The surface I want to show you belongs to an HTH ArsR-type domain-containing protein from Bacteroidota. It is a mostly helical patch, with polar side chains next to hydrophobic ones, and a 119-residue nanobody covered it in the starting model. All structures and binding effects here were computed, and none has been tested by experiment.

The target sequence: MVHTASFNNSIGFDEDLKIASSILRALAHPLRFKILNFINENDSVNVYSIYSVLNLDQSITSQQLRILREAGVVYTKRKGKEIFYSLQISQLKKIAEILSYFEKT

The starting nanobody: QVQLVESGGGLVQPGGSLRLSCAASGFNFELYYLYWVRQAPGKGPEWLSHMEPLSDSAKYTDSVKGRFTISRDNAKNTLYLQMNSLKPDDTAVYYCVAASLFNISRLYWGQGTQVTVSS

In silico complex, binder last:
């Protein structure tokens, strides 16, 4: 019963796959990709910079950022009176490791 | 603002070594494809080596495999090319090139650094 032993050891891997699935769903949208690229090219940005530079509606931008934050792809820091968004590199590394595992098989 | 500045080029004798550096700033260095590209006079660009975002793996073209080593230091936002066993055919301008994981069609180029291999 080799299969049952490896099944028990997959609980942490199943959680990683759930996290990876959530991240991939959050990335599967052209507007969120555009926002992520803008953040990636500028290190850290406030919401005003995102919607003004990308010529987006403010409420739509806030909605997309909420989806990205809930997926753990971005995080926020307060700098004075403003909120800045940055990419969560640790989460992106996690999904890259999972994807790399599947590529080798 | 994405900035890439190469350094470390120069004149070297055949069989010699050079280490090129590419200082990067203004972007999330770890989330970019990073390339070394060279262009000899009168020739098209040759894509020598690259590192993928979020990975330590490196790829090389056959002409430099075994002689050149690409590496990066994420703490210093610096990409390196260690060039050993240099040949006159390696004479070129060497460029650092970067592309965002989220927009691979947009390439950012450094100014280039001249490498000359001559007796």
């Amino acid at each position: 019963m080799v299969h049952t032993a490896s099944f028990n050891n997959s609980i942490g891997f199943d959680e990683d796959l759930k996290i990876a699935s959530s991240i991939l769903r959050a990335l599967a949208h052209p507007l969120r990709f555009k926002i992520l690229n803008f953040i990636n090219e500028n290190d850290s940005v406030n919401v005003y910079s995102i919607y003004s530079v990308l010529n987006l509606d403010q409420s739509i931008t806030s909605q997309q950022l909420r989806i990205l934050r809930e997926a753990g792809v971005v995080y926020t820091k307060r700098k004075g009176k403003e909120i800045f968004y940055s990419l969560q590199i640790s989460q992106l590394k996690k999904i890259a490791e999972i994807l790399s595992y599947f590529e080798k098989t | 603002q994405v900035q890439l500045v190469e350094s470390g080029g120069g004149l070297v004798q055949p069989g010699g070594s050079l280490r090129l550096s590419c200082a990067a700033s203004g972007f999330n260095f770890e989330l970019y494809y990073l390339y070394w590209v060279r262009q000899a006079p009168g020739k098209g660009p040759e894509w020598l080596s690259h590192m993928e975002p979020l990975s330590d793996s490196a790829k090389y073209t056959d002409s430099v495999k075994g002689r050149f080593t690409i590496s990066r230091d994420n703490a210093k936002n610096t990409l390196y090319l260690q060039m050993n066993s240099l040949k006159p055919d390696d004479t070129a301008v060497y460029y650092c090139v970067a592309a965002s994981l989220f927009n691979i069609s947009r390439l950012y180029w450094g100014q280039g650094t001249q490498v000359t291999v001559s007796s």

Numbering runs sequentially along each chain, with no antibody scheme. At the start, the target's Asn40 was surrounded by the binder's Asn28, Leu31 and Tyr32 from CDR1 and Ser100 and Phe102 from CDR3. Beside it, the target's Glu41 met the binder's Phe27 and Tyr108, while Leu54 in CDR2 rested on the target helix carrying Lys93. This design was the first baseline. Each round made several replacements, always in the binder, and was compared with the best design up to that point.

Round one set Asn28→Arg/Glu30→Tyr/Asn103→Thr against the baseline, and the predicted advantage went to the baseline. Asn28 had hydrogen-bonded to the target's Asn40, and Glu30 had formed a salt bridge with its Lys93. The variant could not be placed reliably, so I can only infer that a long arginine fitted poorly or that the negative charge was missed.

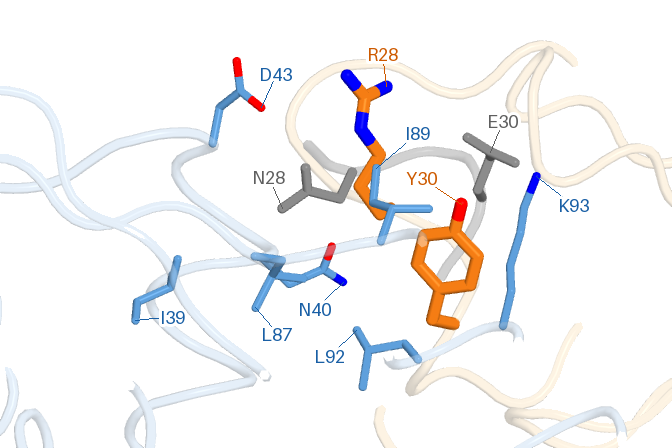
Asn28→Arg/Glu30→Tyr near the target's Asn40 and Lys93, with old side chains in gray, new ones in orange and target residues in blue. The close-ups each come from a single predicted structure, whose polar contacts are dashed; the text goes by what most predictions agree on, which may be fewer bonds.

Computationally, the binder carrying Leu31→Ile/Leu54→Pro/Tyr108→Gly, in round two, bound less well than the baseline. Leu31 had nestled among the target's Leu87, Ile89 and Leu92, and Tyr108 had hydrogen-bonded to its Glu41. Isoleucine branches closer to the backbone, and glycine has no side chain to offer. Either could have hurt, but the new binding mode was uncertain.

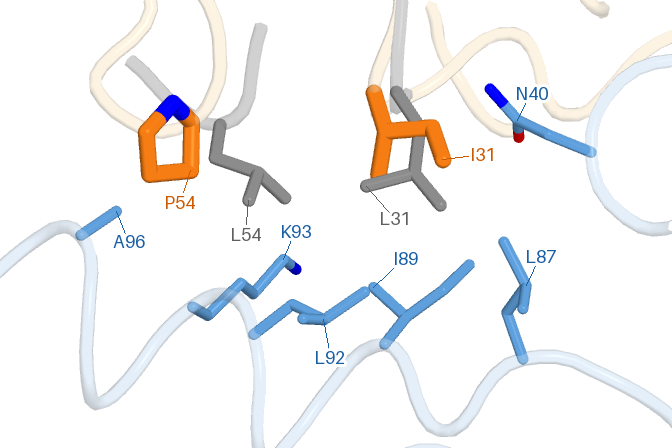
Leu31→Ile/Leu54→Pro, laid onto the earlier pose, by the target's Leu87, Ile89, Leu92 and Ala96.

In round three, our calculations indicated that Glu30→Arg/Tyr32→Pro disfavored complex formation. No dependable geometry emerged. Arginine would put a positive charge where glutamate had paired with the target's Lys93, and proline would remove the ring lying against its Asn40 while constraining CDR1.

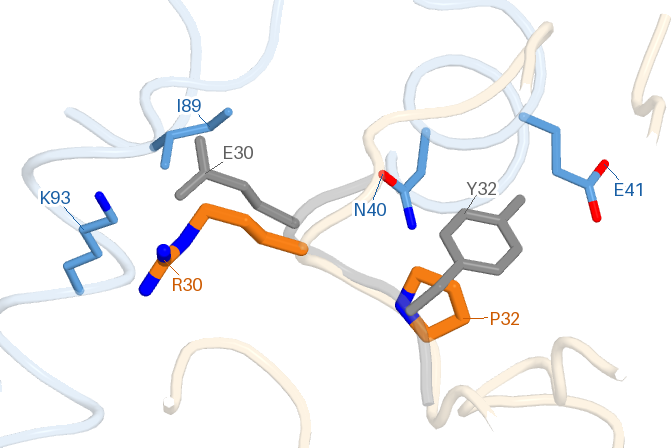
Glu30→Arg/Tyr32→Pro, laid onto the earlier pose, near the target's Asn40 and Lys93.

The predicted binding call for round four, Tyr32→Phe/Glu52→Ser/Leu101→Ile, was a large gain, and this became the baseline. Tyr32 had packed against the target's Asn40, whereas Phe32 reached Glu41 as well. The binder's Glu30 also picked up the target's Ile89. Position 52 made no lasting contact either way, and position 101 still only grazed Asn40. Shedding the hydroxyl may have let the ring settle better, though the three replacements share the credit.

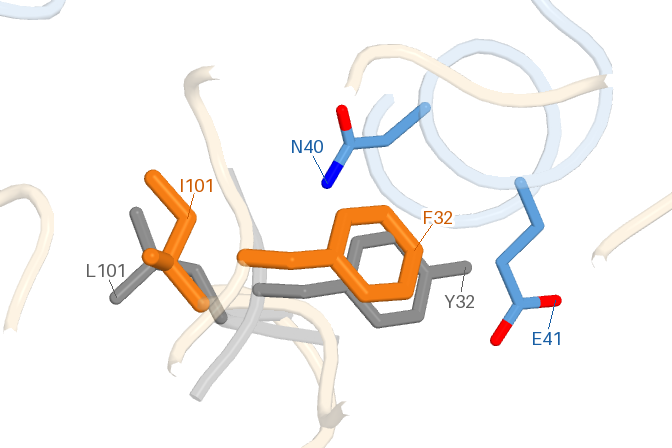
Tyr32→Phe/Leu101→Ile beside the target's Asn40 and Glu41.

My read of the models for Leu31→Tyr/Phe32→Ser/Tyr108→Asn, in round five, was probably a large loss in affinity. The complex was too uncertain to inspect. Still, tyrosine could crowd the hydrophobic spot that had held Leu31, and the other replacements removed rings that had rested on the target's Glu41.

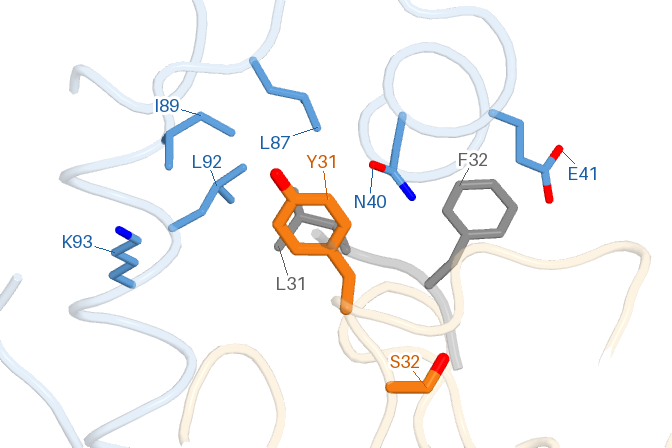
Leu31→Tyr/Phe32→Ser with the target's Asn40, Glu41, Ile89 and Leu92.

Round six matched Gly26→Asp/Phe32→Asp/Ile101→Val against the baseline, which held a wide computed advantage. Gly26 had skirted the target's Glu41, Asn42 and Asp43, and Phe32 had leaned on Glu41. Adding carboxylates beside that acidic stretch plausibly caused repulsion, although there was no trustworthy structure to check.

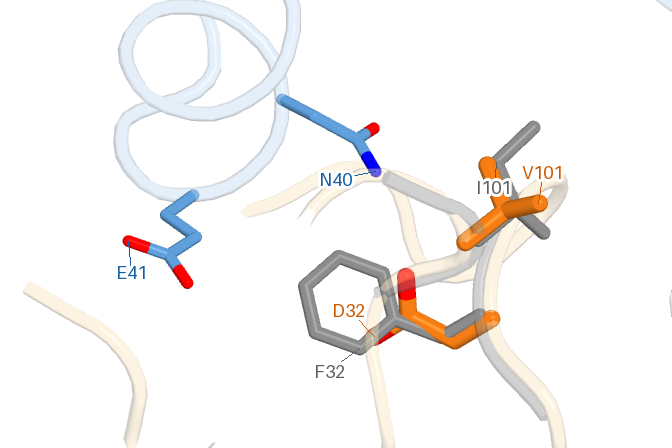
Phe32→Asp/Ile101→Val, laid onto the earlier pose, by the target's Asn40 and Glu41.

In round seven, the binder carrying Leu54→Pro/Ile104→Thr was computed to bind better than the baseline, and it was carried forward. By then Leu54 had been packing only on the target's Ala96, while Pro54 spanned Lys93, Ala96 and Glu97. The binder's Asn28 also gained the target's Ile89, and position 104 stayed off the interface. A compact, rigid ring may have sat more closely against this helix. The same proline had appeared in round two, which suggests that its companions caused that setback.

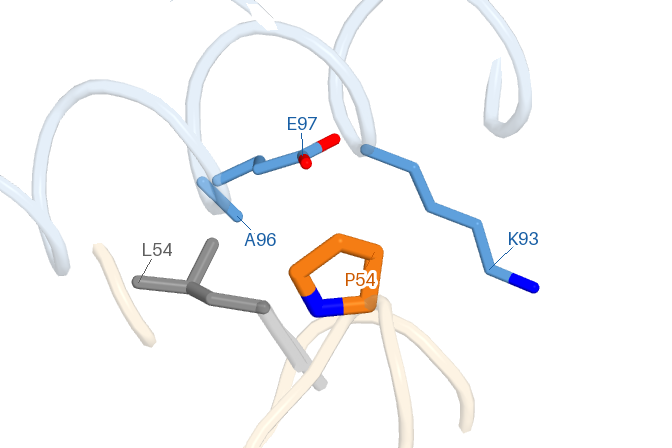
Leu54→Pro against the target's Lys93, Ala96 and Glu97, with the old binder laid onto the new pose.

For round eight, the calculations indicated that Gly26→Tyr/Asn28→Met/Leu31→Ile strongly disfavored the complex. Asn28 had been hydrogen-bonding to the target's backbone at Ile39, Asn40 and Asp43, a job that methionine's side chain is ill equipped for. The replacements also added bulk at 26 and reshaped the hydrophobic contact at 31. With no settled pose, I could not separate these effects.

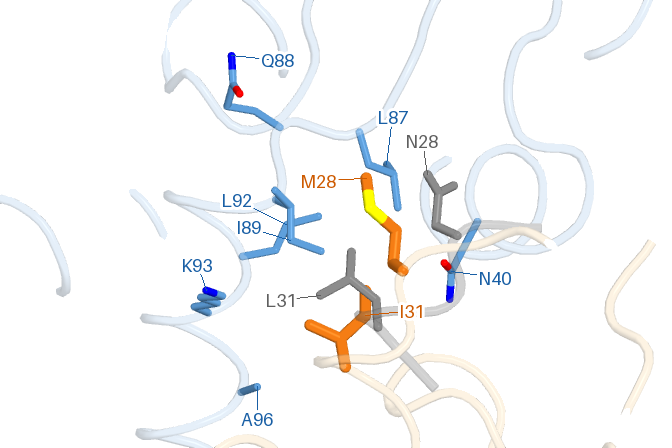
Asn28→Met/Leu31→Ile among the target's Asn40, Leu87, Ile89 and Leu92.

The modelled call for Asn28→Thr/Pro54→Phe/Asn103→Asp, in round nine, was essentially no change, so the baseline stayed. Thr28 gave up asparagine's side-chain hydrogen bonds but kept the backbone-to-backbone bond with the target's Asn40 and the packing on Asn40 and Ile89. Phe54 held the target's Lys93 and Ala96 without Glu97, Asp103 came near the like charge of Glu41, and the binder's Leu31 let go of Leu92. The contacts did not explain why this cost so little, but the amide at 28 was apparently dispensable here.

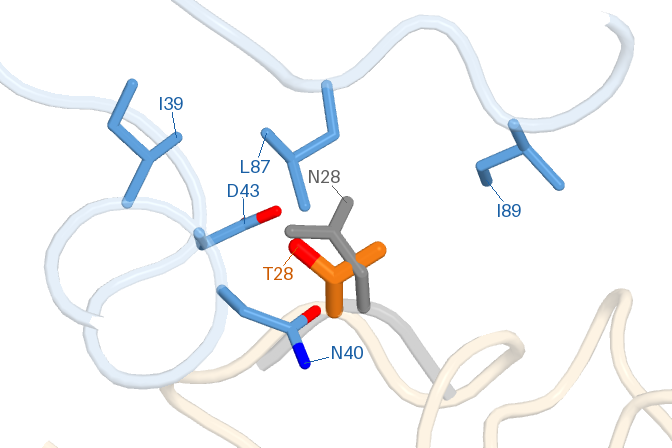
Asn28→Thr next to the target's Ile39, Asn40, Asp43 and Ile89.

I read the prediction for round ten, Phe27→Leu/Glu30→Val/Phe102→Tyr, as a likely steep drop in affinity. The binder's Phe102 had lain against the target's Phe33, Leu36, Asn37, Asn40 and Leu92, a largely hydrophobic setting where a hydroxyl could be costly to bury. The salt-bridging glutamate and the ring at 27 went too, and the models offered no clear arrangement.

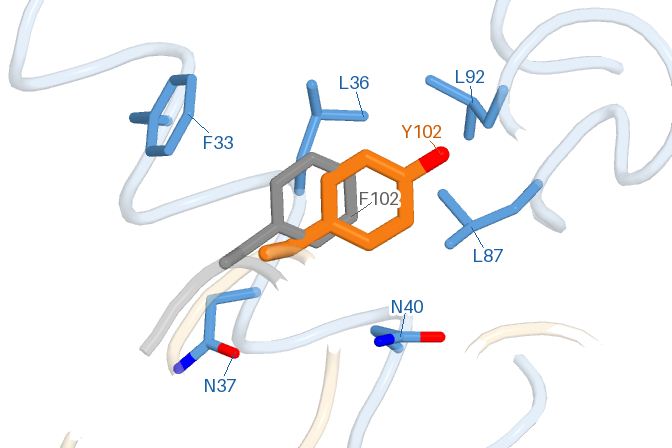
The binder's Phe102→Tyr, laid onto the earlier pose, among the target's Phe33, Leu36, Asn37 and Leu92.

In round eleven, Phe32→Tyr/Tyr108→Phe versus the baseline gave a large predicted advantage to the baseline. Here one hydroxyl was added and another removed. Tyr32 kept the target's Asn40 but lost Glu41, mirroring round four, and Phe108 still packed on Glu41 but could not hydrogen-bond to it. A new salt bridge from the binder's Arg106 to Glu41 did not make up the difference. I inferred that it mattered which ring carried the hydroxyl.

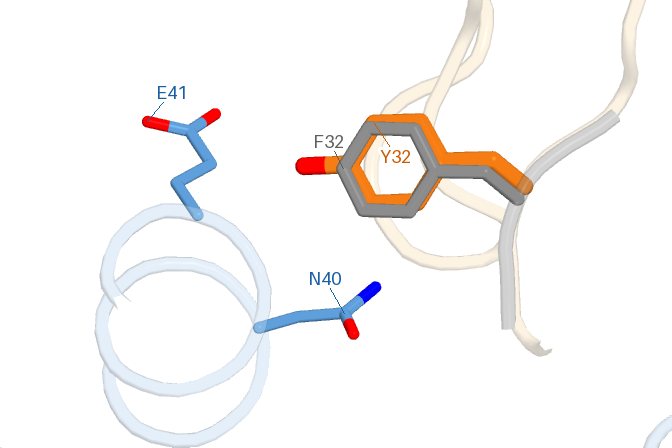
Phe32→Tyr beside the target's Asn40 and Glu41.

The binder carrying Asn28→Asp/Phe32→Tyr/Ser100→Asp, in round twelve, bound far less well in the calculations and had no convincing pose. Aspartate normally cannot donate hydrogen bonds to backbone carbonyls as asparagine can. At 100, it put a charge where serine had bonded to the target's Asn37 and Asn40, and the returning tyrosine may have added to the cost.

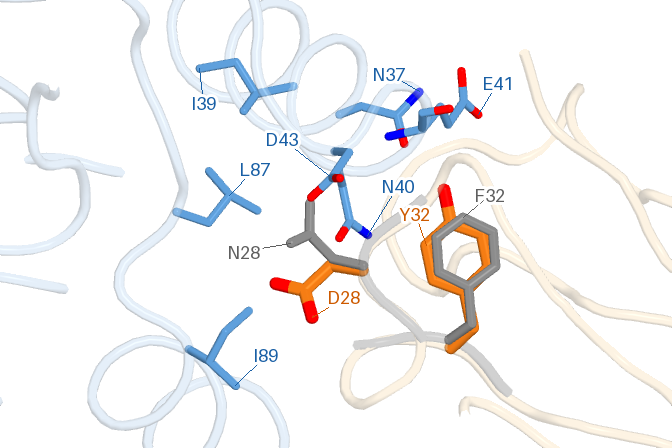
Asn28→Asp/Phe32→Tyr, laid onto the earlier pose, near the target's Ile39, Asn40, Glu41 and Asp43.

Our calculations for round thirteen indicated that Gly26→Leu/Ser100→Asn/Ile101→Val weighed heavily against complex formation. Gly26 and Ile101 had only brushed the target, while Ser100 had bonded to its Asn37 and Asn40. The larger side chains at 26 and 100 may have lacked room, but the variant's placement was unresolved.

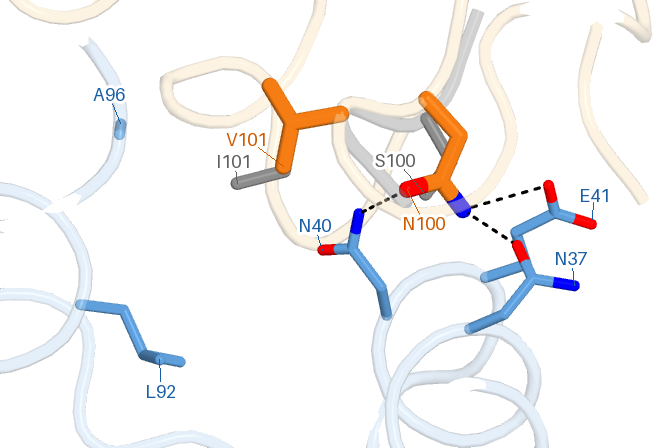
Ser100→Asn/Ile101→Val near the target's Asn37, Asn40 and Ala96.

For Gly26→Thr/Phe27→Tyr/Pro54→Val, in round fourteen, the computed call was a large loss. Val54 kept the same partners as proline, so I looked to CDR1. Thr26 only skimmed the target's Asn40, and the ring at 27 moved from Glu41 to Asp43. The binder's Asn28 gained a hydrogen bond to the target's Asn42 backbone but lost its backbone pairing with Asn40. The loop seemed to have slipped out of register.

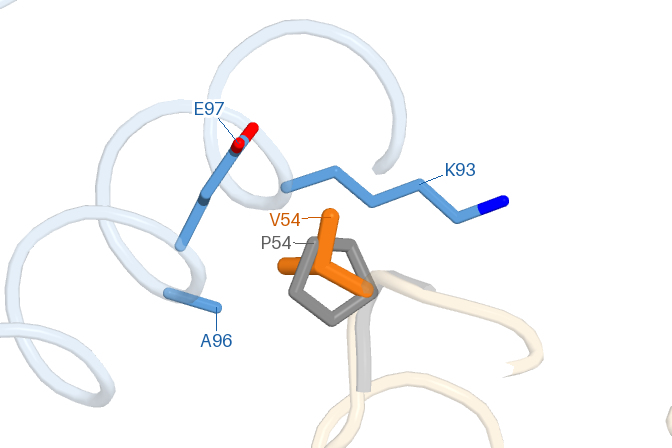
Pro54→Val against the target's Lys93, Ala96 and Glu97.

My reading of round fifteen, Glu30→Ser/Phe32→Leu/Ser100→Gly, was that modelled affinity probably fell sharply. This stripped away the charge facing the target's Lys93, the ring over its Asn40 and Glu41, and the hydroxyl serving Asn37 and Asn40. No firm structure showed which mattered most.

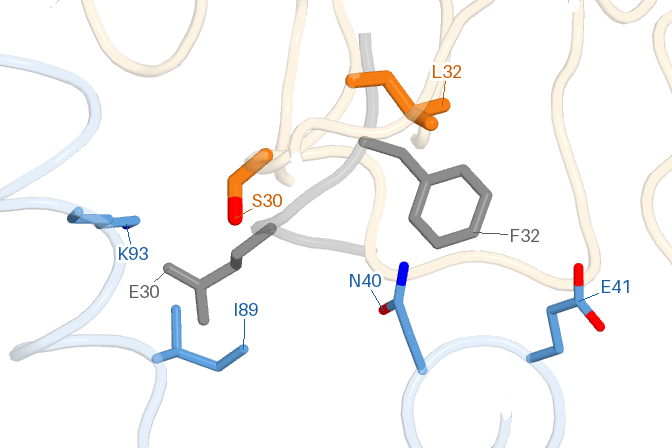
Glu30→Ser/Phe32→Leu by the target's Asn40, Glu41 and Lys93.

Round sixteen compared Phe32→Trp/Tyr108→Val with the baseline, and the prediction favored the baseline. Trp32 kept phenylalanine's packing and added a hydrogen bond to the target's Asn40, and the binder's Arg106 again paired with Glu41. But Val108 fell out of contact, and the binder's Asn28 lost its bonds to the Ile39 and Asn40 backbone. The bigger ring may have won its hydrogen bond by displacing its neighbors.

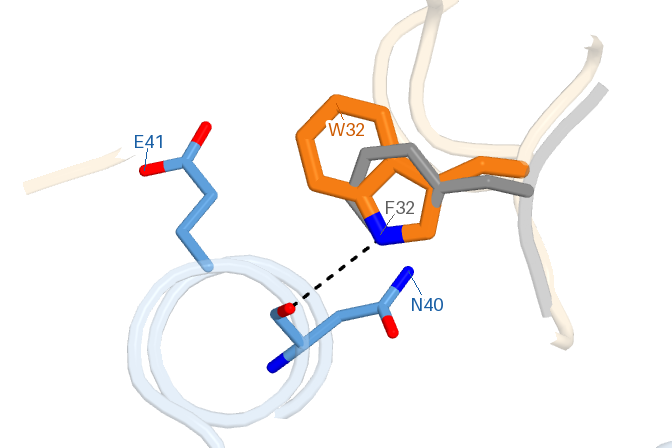
Phe32→Trp against the target's Asn40 and Glu41.

Computationally, the round seventeen binder, carrying Phe27→His/Phe32→Thr/Ser100→Leu, bound much worse than the baseline. Phenylalanines that had packed on the target's Glu41 became smaller and more polar, and a hydrogen-bonding serine became bulky and hydrophobic. Those were plausible mismatches, though the models never settled on a complex.

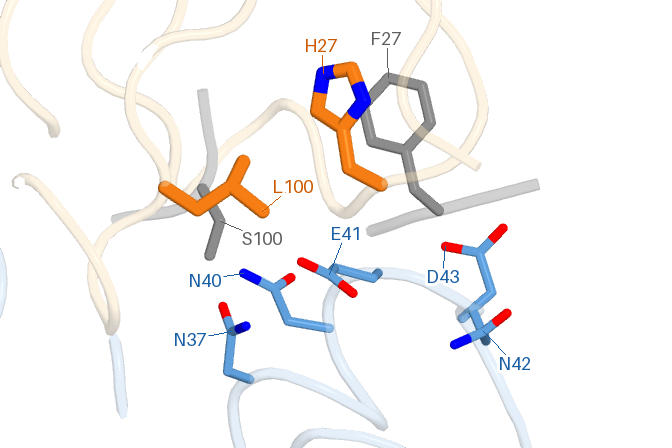
Ser100→Leu/Phe27→His near the target's Asn37, Asn40 and Glu41.

In round eighteen, the calculations showed Asn28→Lys/Pro54→Phe/Ser100→Asn disfavoring the complex. Asn100 kept serine's partners and added hydrogen bonds to the target's Glu41 and Asn37 backbone. However, Lys28 abandoned the target's Asn40 and merely packed on Asp43, Phe54 held only Ala96, and the binder's Leu31 lost Leu87. Extra bonds in CDR3 apparently could not offset a loosened CDR1.

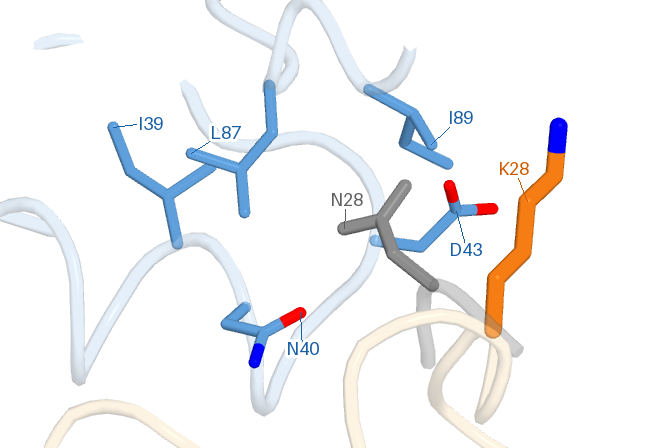
Asn28→Lys near the target's Ile39, Asn40 and Asp43.

The predicted call for Tyr33→Lys/Asn103→Leu/Thr104→Ser, in round nineteen, was a gain, making it the new baseline. Tyr33 had made no stable contact, but Lys33 formed a salt bridge with the target's Glu103. The binder's Asn103 had only grazed the target's Asn37, whereas Leu103 packed on the target's Phe33, Leu99 and Phe102. Ser104 lightly touched Asn37 and Glu41, and the binder's Pro53 and Ile101 both gained packing on the target's Ala96. Matching charge to charge and leucine to a hydrophobic patch probably widened the interface, though neither was tested alone.

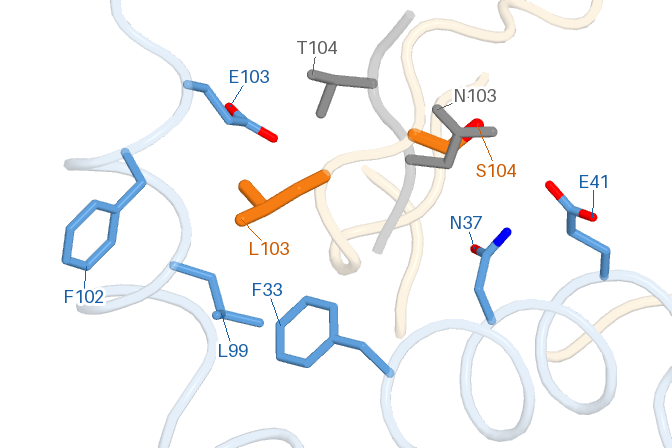
Asn103→Leu/Thr104→Ser with the target's Phe33, Asn37, Leu99 and Phe102.

That design was the best overall, with a confidently modelled interface and far better predicted binding than the start. It carried Tyr32→Phe/Tyr33→Lys/Glu52→Ser/Leu54→Pro/Leu101→Ile/Asn103→Leu/Ile104→Ser.

Its sequence: QVQLVESGGGLVQPGGSLRLSCAASGFNFELFKLYWVRQAPGKGPEWLSHMSPPSDSAKYTDSVKGRFTISRDNAKNTLYLQMNSLKPDDTAVYYCVAASIFLSSRLYWGQGTQVTVSS

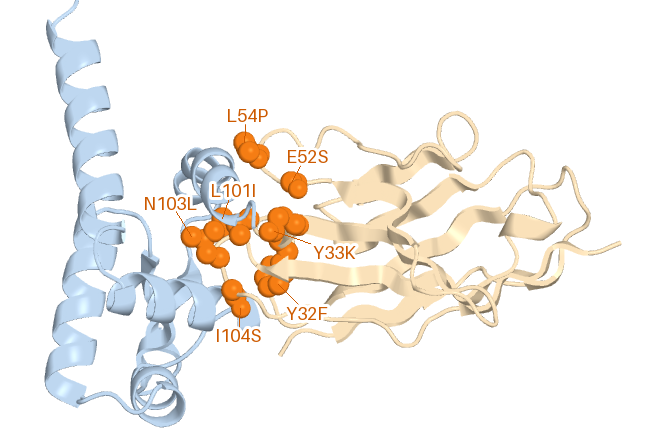
The final complex, with the target in pale blue, the binder in pale orange and side chains that differ from the start as orange spheres.

So what did this target want? Remembering that replacements always came in groups, the predictions favored a binder built around the target's Asn40. That meant a compact polar residue at binder position 28, asparagine or possibly threonine, preserving the backbone pairing, together with a small hydrogen-bonding serine at 100. Around the target's Glu41, they favored phenylalanines at 27 and 32 and a tyrosine hydroxyl at 108.

The target's hydrophobic patches were best served by the binder's Leu31, Phe102 and Leu103, with proline at 54 against the Ala96 helix. At the edges, the models preferred complementary charges: the binder's Glu30 for the target's Lys93, and its Lys33 for the target's Glu103. The changes to avoid, by these predictions, were replacing Gly26, putting long side chains at 28, exchanging the phenylalanine at 32, and buying a new hydrogen bond at the expense of CDR1's hold on Asn40.